Interviewer: The binder covers a strand surface and neighboring loops on an Arm DNA-binding domain-containing protein from Steroidobacter sp.

The target sequence is: MPLTNIQVEKAKPRDKHWKLFDEKGLYLLVSKDGHKWWRLKYRFGGRSDGKPGKAEKVLALGVFPEVSLKRAREKRDEARRLLADHIDPST

The starting nanobody, numbered sequentially and not by an antibody scheme, is: QVQLVESGGGLVQTGDSLRLSCAASGRTYNLLQMGWFRQAPGKERELVAAITIIDGRTYYADFAKGRFTISRDNAKNMLYLRMSSLKPEDTAVYYCAASLVETKEFLASDFQYWGQGTQVTVSS

Here is the predicted structure of the unmutated complex.
């Protein structure tokens, strides 16, 4: 299920870093110290291990609350448009 | 914008140890991984070692395993490379690099920020 603002605001630290998933590769990483970082999991380029398929990558999109859930989704959508054009959004 | 400044390079003899340092400043909160690359004259820049910022997982090139140690001081935004049992083939310019992307490929193109490099010369 997609995230809500309340879920993001109320997320609490745990013993280990943990993830709170939105959609289309976007998630919030909650640190043991309570930091909340927006991340995008995506695939692009060749793999270094020689296996078929694209390399798995994670892109930093910013930190909550400086970057809101709405803004994080906008950044994800921008990155996905670049991916559709075969452009690595990290560059 | 992130700035990276390396230090600790120099001329040493075969068998010596050397510690490289990299000071990171600016907007470091989005960095996902850091690493050391090296480039000898006429050769491609190659990965030496990398570390993930959040969980501290380390990765080493085959030539570095057992001889080099990457570490990071989160509070000081410092990256280190301790090099031991140095050989003449370790002679290169060593670059600190940082990335907004976490990946297992560690290609130079995955890193957005680079220092100016520090020369390490290992004599016979």
């Amino acid at each position: 299920m997609p995230l809500t603002n309340i879920q993001v605001e109320k997320a609490k630290p745990r013993d280990k870093h943990w993830k709170l998933f939105d959609e289309k590769g976007l998630y919030l990483l909650v640190s043991k110290d309570g930091h909340k970082w927006w991340r995008l999991k995506y695939r692009f380029g060749g793999r270094s291990d020689g296996k078929p398929g694209k390399a798995e990558k994670v892109l930093a999109l910013g930190v909550f609350p400086e970057v809101s859930l709405k803004r994080a989704r906008e950044k994800r959508d921008e990155a996905r448009r670049l991916l559709a054009d075969h452009i690595d959004p990290s560059t | 914008q992130v700035q990276l400044v390396e230090s600790g390079g120099g001329l040493v003899q075969t068998g010596d140890s050397l510690r490289l340092s990299c000071a990171a400043s600016g907007r470091t909160y989005n960095l996902l991984q850091m690493g050391w690359f090296r480039q000898a004259p006429g050769k491609e820049r190659e990965l030496v070692a990398a570390i993930t910022i959040i969980d501290g997982r380390t990765y080493y090139a085959d030539f570095a395993k057992g001889r080099f140690t990457i570490s990071r001081d989160n509070a000081k935004n410092m990256l280190y490379l301790r090099m031991s049992s140095l050989k003449p083939e370790d002679t290169a310019v060593y670059y600190c690099a940082a990335s907004l992307v976490e990946t297992k490929e560690f290609l130079a193109s995955d890193f957005q920020y680079w220092g100016q490099g520090t020369q390490v010369t290992v004599s016979s």

How do they meet?

Designer: The binder's CDR3 runs along the target's strand at K57 to A60 and reaches its R47 and S48 loop. CDR1 lies over target R39, A60 and V63, and CDR2 meets H17, L29 and W37. All structures and binding effects here are computed predictions, not experimental findings.

Interviewer: Is the binder mutant E105D an improvement over the template, our best design so far?

Designer: No, it is predicted to be a large step backward. E105 in CDR3 rests against target R47, S48 and A55 and hydrogen-bonds to the S48 backbone. Aspartate keeps the charge with less reach, which may matter here, but the mutant has no reliable pose to inspect.

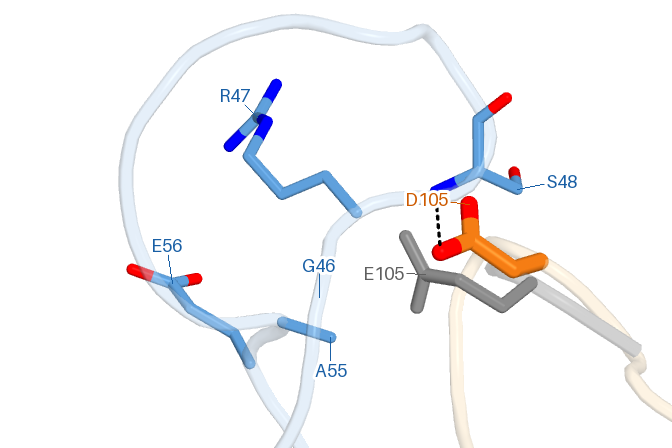
E105D near target R47, S48 and A55, with the old side chain gray, the new one orange and target residues blue. Each close-up shows one of several predicted models, with close polar atoms joined by dashes; the description keeps to bonds found in a majority of the models.

Interviewer: Do L100G, E105L and D110N together damage the interface?

Designer: Yes, predicted binding suffers badly. In the template, these CDR3 positions supply a backbone bond to target A60, the bond to S48 and a salt bridge with K57. The edits add flexibility and remove negative charges, but the pose is too uncertain to apportion blame.

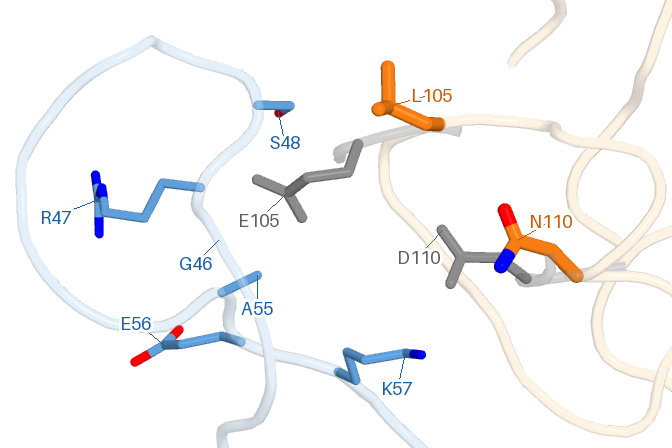
E105L and D110N with target R47, S48 and K57.

Interviewer: Will the target be bound less tightly after N30E, I54F and L100T?

Designer: Yes, much less tightly, by prediction. E30 in CDR1 only grazes target A60, where N30 sits snugly. The bulkier F54 in CDR2 keeps target L29 and W37 but trades H17 for R39, while T100 retains the backbone bond to A60. Any of the three could contribute.

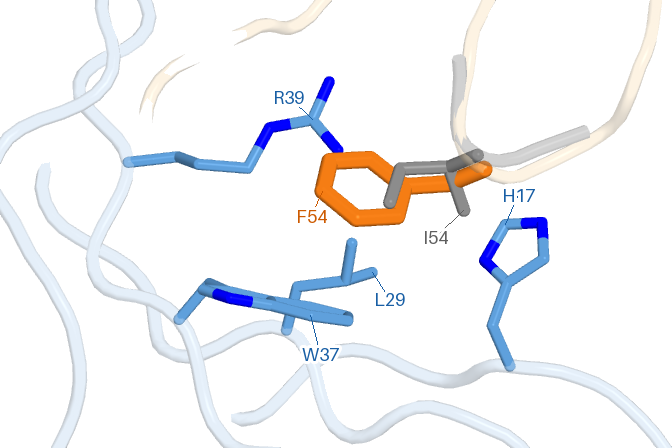
I54F with target H17, L29, W37 and R39.

Interviewer: What is the expected outcome of N30D?

Designer: Probably unchanged binding. Aspartate has nearly asparagine's shape and lies against target A60 in the same way, so the added charge seems to matter little.

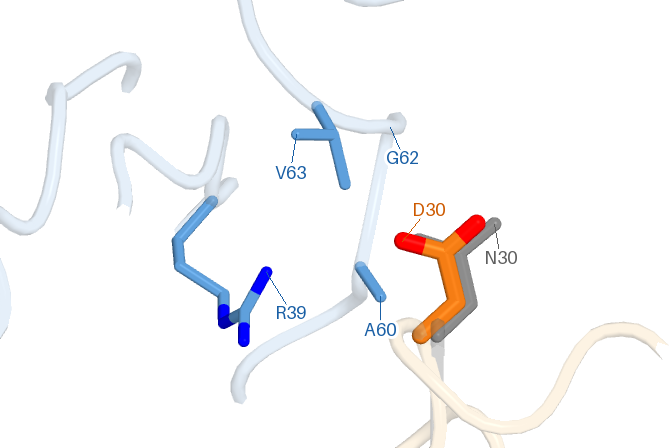
N30D near target A60, G62 and V63.

Interviewer: How would binding shift if the binder took on L100I?

Designer: It is predicted to strengthen. The backbone bond to target A60 stays, and isoleucine adds packing against L59. Its branch near the backbone suits an extended strand and plausibly brings nonpolar surface closer to that leucine. L100I joins the template.

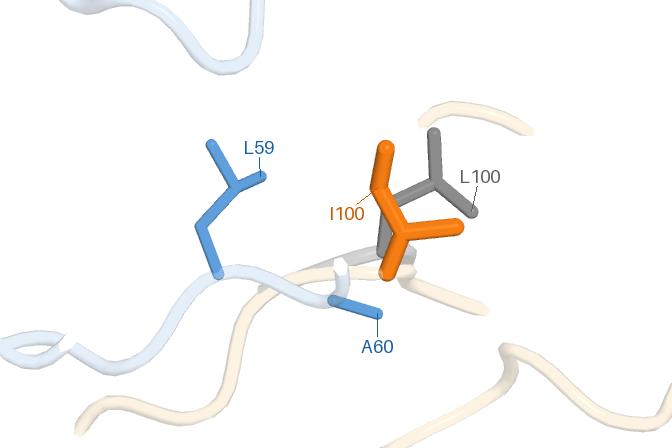
L100I with target L59 and A60.

Interviewer: Can you tell me how binding shifts, if at all, with N30D on this template?

Designer: In the prediction it doesn't shift. D30 keeps the contact with target A60 and adds a hydrogen bond to the G62 backbone, without evident gain. N30 stays.

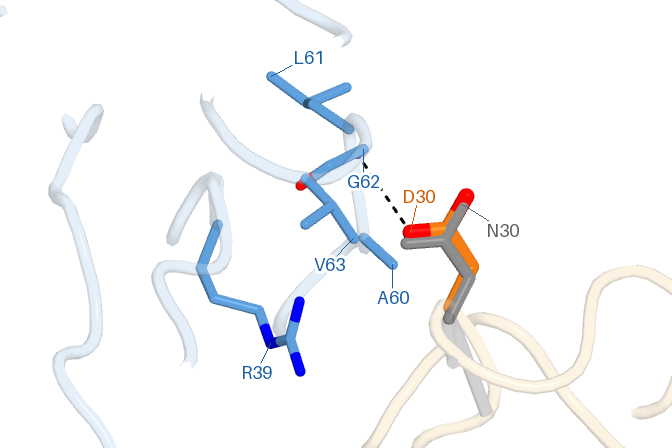
N30D beside target A60, L61 and G62.

Interviewer: Is I100F an improvement over the template?

Designer: No, it is a predicted step backward. Phenylalanine keeps the contacts with target L59 and A60 and also reaches S90, so the contacts don't explain the loss. A compact branched hydrocarbon may simply fit better than a ring.

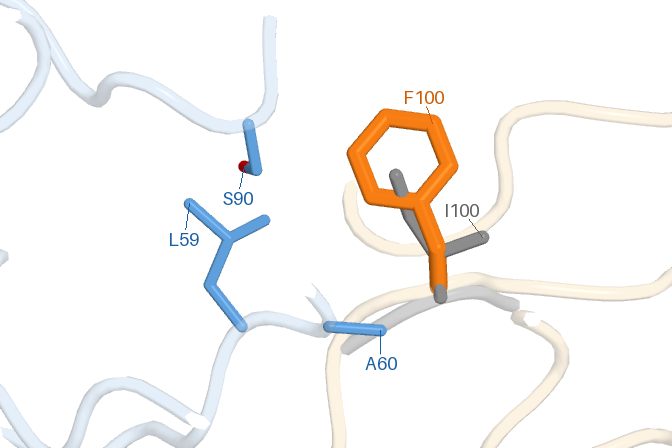
I100F with target L59, A60 and S90.

Interviewer: Does I54L damage the interface?

Designer: No, it likely benefits predicted binding. In this template, I54 touches target H17 and W37, and leucine reaches L29 as well. Moving the branch outward may fit this largely nonpolar patch better at the same volume. L54 is carried forward.

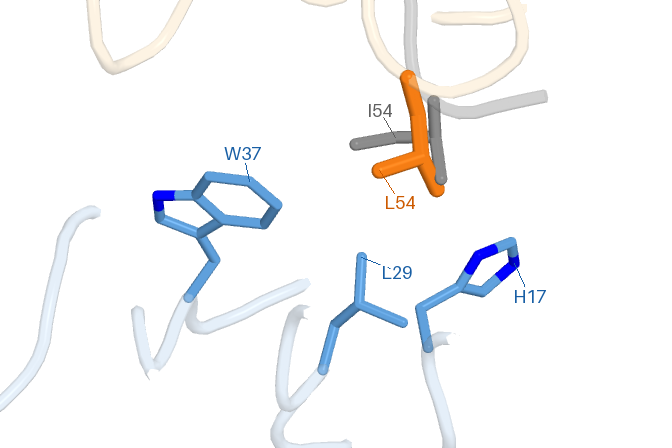
I54L with target H17, L29 and W37.

Interviewer: Will the target be bound less tightly after N30D, E105D and L107F?

Designer: No, about equally tightly in the model. D30 copies N30, which now also bonds to the target's G62 backbone. D105 keeps the hydrogen bonds E105 makes to S48, while trading A55 for R47. L107 in CDR3 has no lasting target contact, whereas F107 lies against R47 and S48. The template is unchanged.

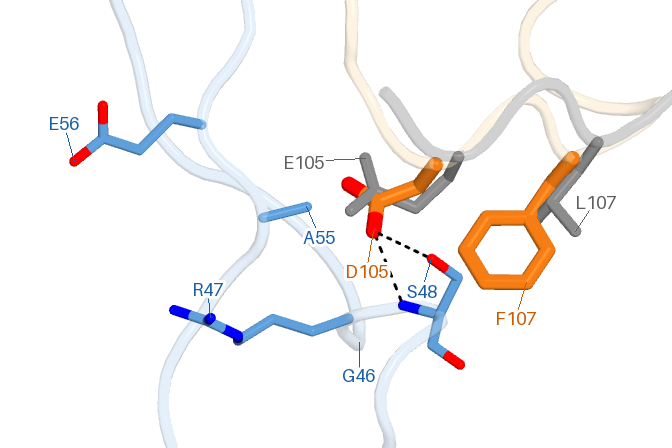
E105D and L107F near target R47, S48 and A55.

Interviewer: What is the expected outcome of E105D alone on this template?

Designer: Probably diminished binding. The shorter side chain still hydrogen-bonds to target S48, but loses the bond to its backbone and the contact with A55. Since N30D looks neutral, I infer that F107 may offset this cost in the previous mutant.

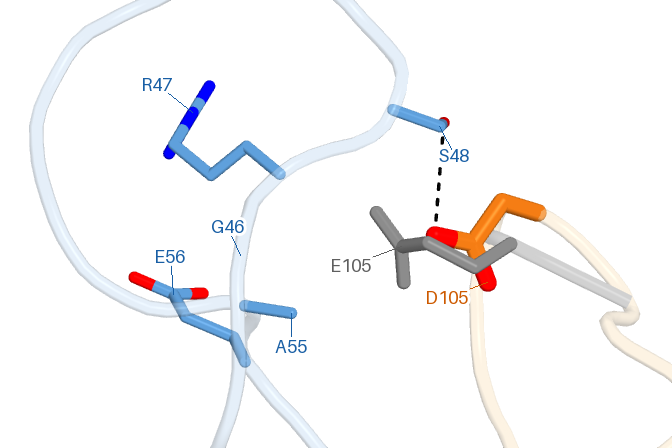
E105D near target S48 and A55.

Interviewer: How would binding shift with N30G, D55K and E102T?

Designer: It is predicted to weaken sharply. G30 loses the bond to target G62 and hardly meets A60. The binder's D55 in CDR2 brushes target H17, while K55 reverses the charge and holds no contact. T102 in CDR3 keeps the backbone bond to V58 and adds packing there. The lost side chain at 30 is one possible cause, but no edit is isolated.

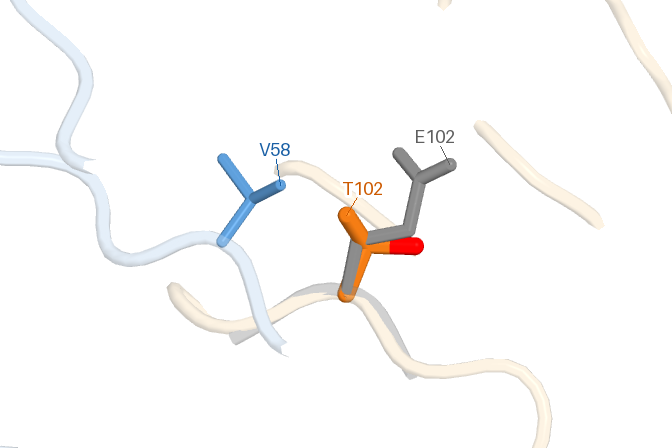
E102T with target V58.

Interviewer: How does binding shift, if at all, with N30D now that L54 is present?

Designer: No shift is predicted. Both residues rest on target A60 and bond to the G62 backbone, so either short polar side chain appears to serve. The template keeps N30.

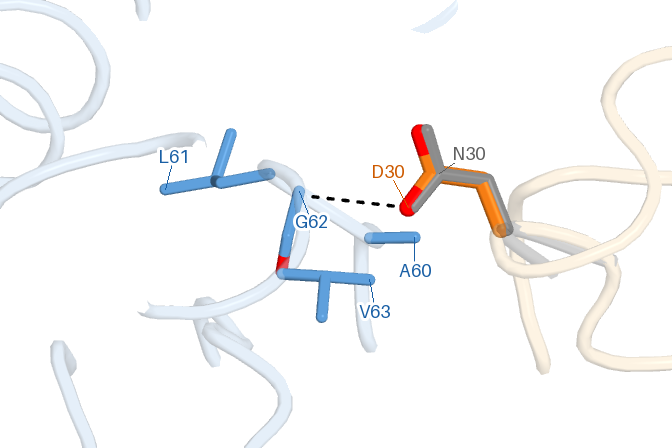
N30D with target A60, G62 and V63.

Interviewer: Is the mutant with E105D, F106L and L107F an improvement over the template?

Designer: Yes, a predicted improvement. D105 keeps the bonds to target S48 and the contact with A55, and adds R47, despite nearing the like-charged D49. L106 skims S48, where F106 has no stable contact, and F107 lies on R47 and S48, a ring being a good partner for arginine. The binder's unedited T103 also gains a bond to the target's E56 backbone and packs against K57.

The earlier mutant with D105 and F107 keeps F106 and only breaks even, so the smaller L106 may let the loop settle. That is an inference about the combination, and all three edits enter the template.

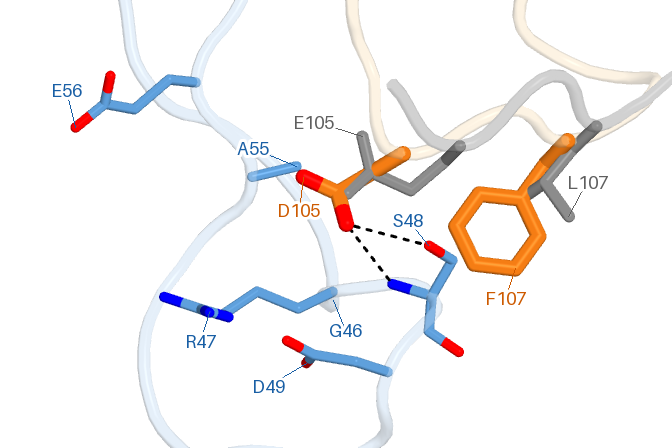
E105D and L107F with target R47, S48, D49, A55 and E56.

Interviewer: Does S109N damage the interface?

Designer: No, predicted binding holds. S109 in CDR3 only brushes target T91, and asparagine makes no persistent contact, so little seems at stake. S109 stays.

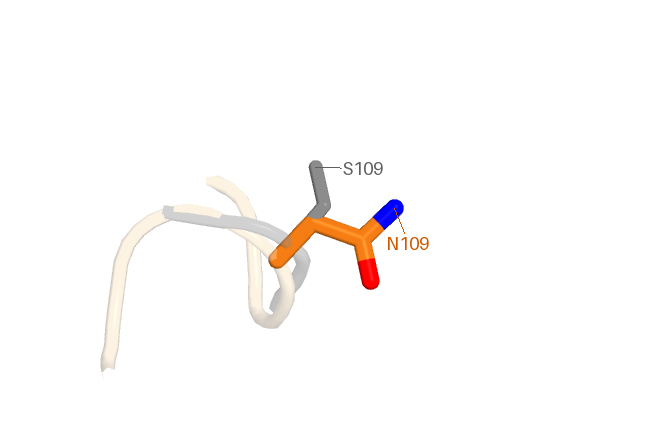
S109N, with no target residue close enough to be drawn.

Interviewer: Will the target be bound less tightly after Y29H?

Designer: No, about equally tightly, as modelled. Y29 in CDR1 lies on target V63 and hydrogen-bonds to E66. Histidine keeps only the packing, suggesting that the ring contact matters more than the bond. Y29 remains.

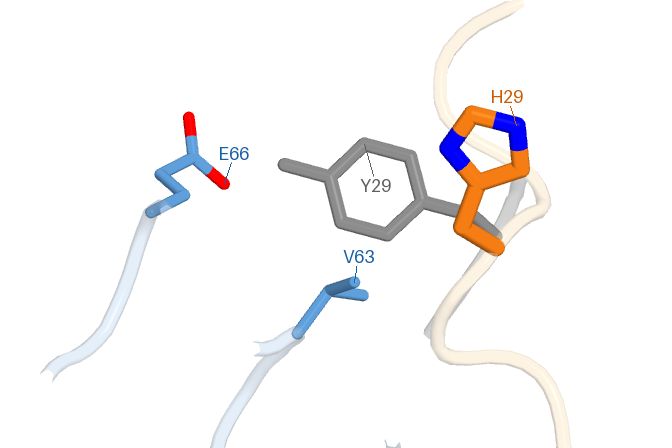
Y29H with target V63 and E66.

Interviewer: What is the expected outcome of L32W?

Designer: Probably much diminished binding. L32 in CDR1 nestles among target R39, V58 and A60. Tryptophan leaves V58 and spreads to L29 and W37, and the binder's E102 gains a salt bridge with R39. Despite those additions, the large ring may crowd a site suited to leucine.

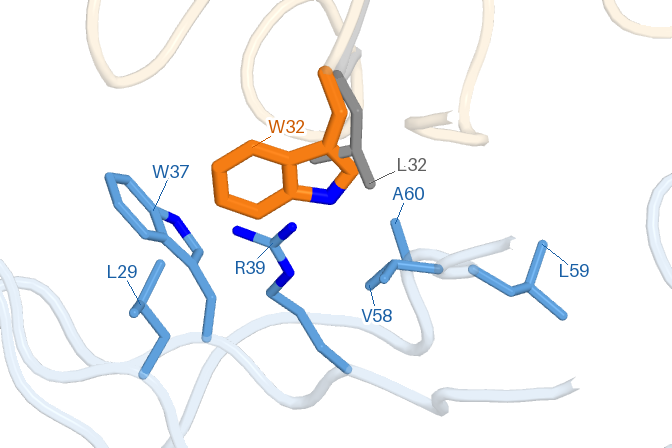
L32W with target L29, W37, R39, V58 and A60.

Interviewer: How would binding shift if the binder took on D105T?

Designer: It would likely weaken, by prediction. Threonine still touches target R47 and S48 but loses the hydrogen bonds to S48 and the contact with A55, and the binder's F107 comes off R47. Removing the charge near D49 apparently doesn't make up for that.

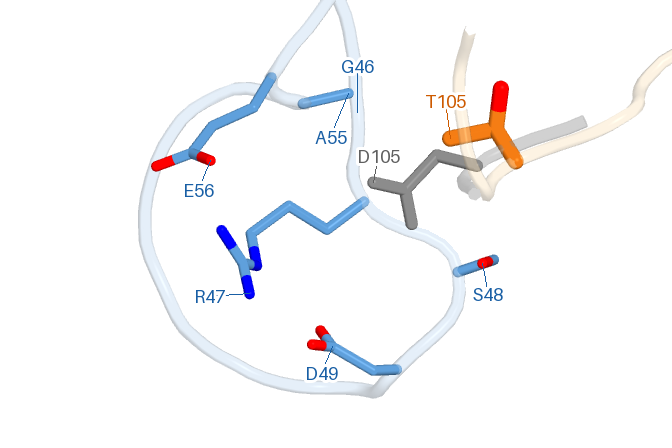
D105T with target R47, S48, D49 and A55.

Interviewer: Which design comes out best overall?

Designer: The one carrying I54L, L100I, E105D, F106L and L107F. It is predicted to bind far better than the start, with a confidently modelled interface.

Its sequence is: QVQLVESGGGLVQTGDSLRLSCAASGRTYNLLQMGWFRQAPGKERELVAAITILDGRTYYADFAKGRFTISRDNAKNMLYLRMSSLKPEDTAVYYCAASIVETKDLFASDFQYWGQGTQVTVSS

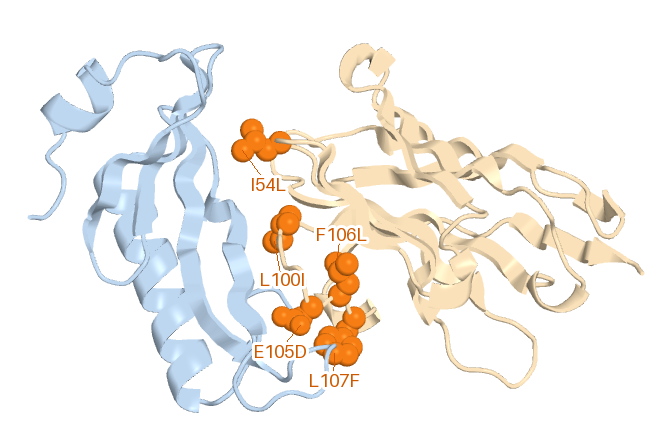
The whole final complex, with the target pale blue, the binder pale orange and side chains that differ from the start as orange spheres.

Interviewer: What does this target want from a binder?

Designer: The predictions favor a CDR3 that pairs along the target's strand, with backbone bonds from binder positions 100, 102 and 103 to A60, V58 and E56. They favor medium-sized aliphatic side chains on the nonpolar patches: isoleucine at 100 against target L59, leucine at 32 by V58 and A60, and leucine at 54 by H17 and W37.

At the target's R47 and S48 loop, they favor an acidic hydrogen-bonding residue at 105, either glutamate or, better, aspartate accompanied by L106 and F107. The binder's D110 keeps its salt bridge with target K57 in the best design, though its value is never isolated. Position 30 takes asparagine or aspartate, 29 takes tyrosine or histidine, and 109 takes serine or asparagine.

The changes to avoid are tryptophan at 32, phenylalanine at 100, threonine at 105, and shortening E105 without changing its neighbors. On this surface, extra contacts from a bigger side chain are no guarantee of better predicted binding.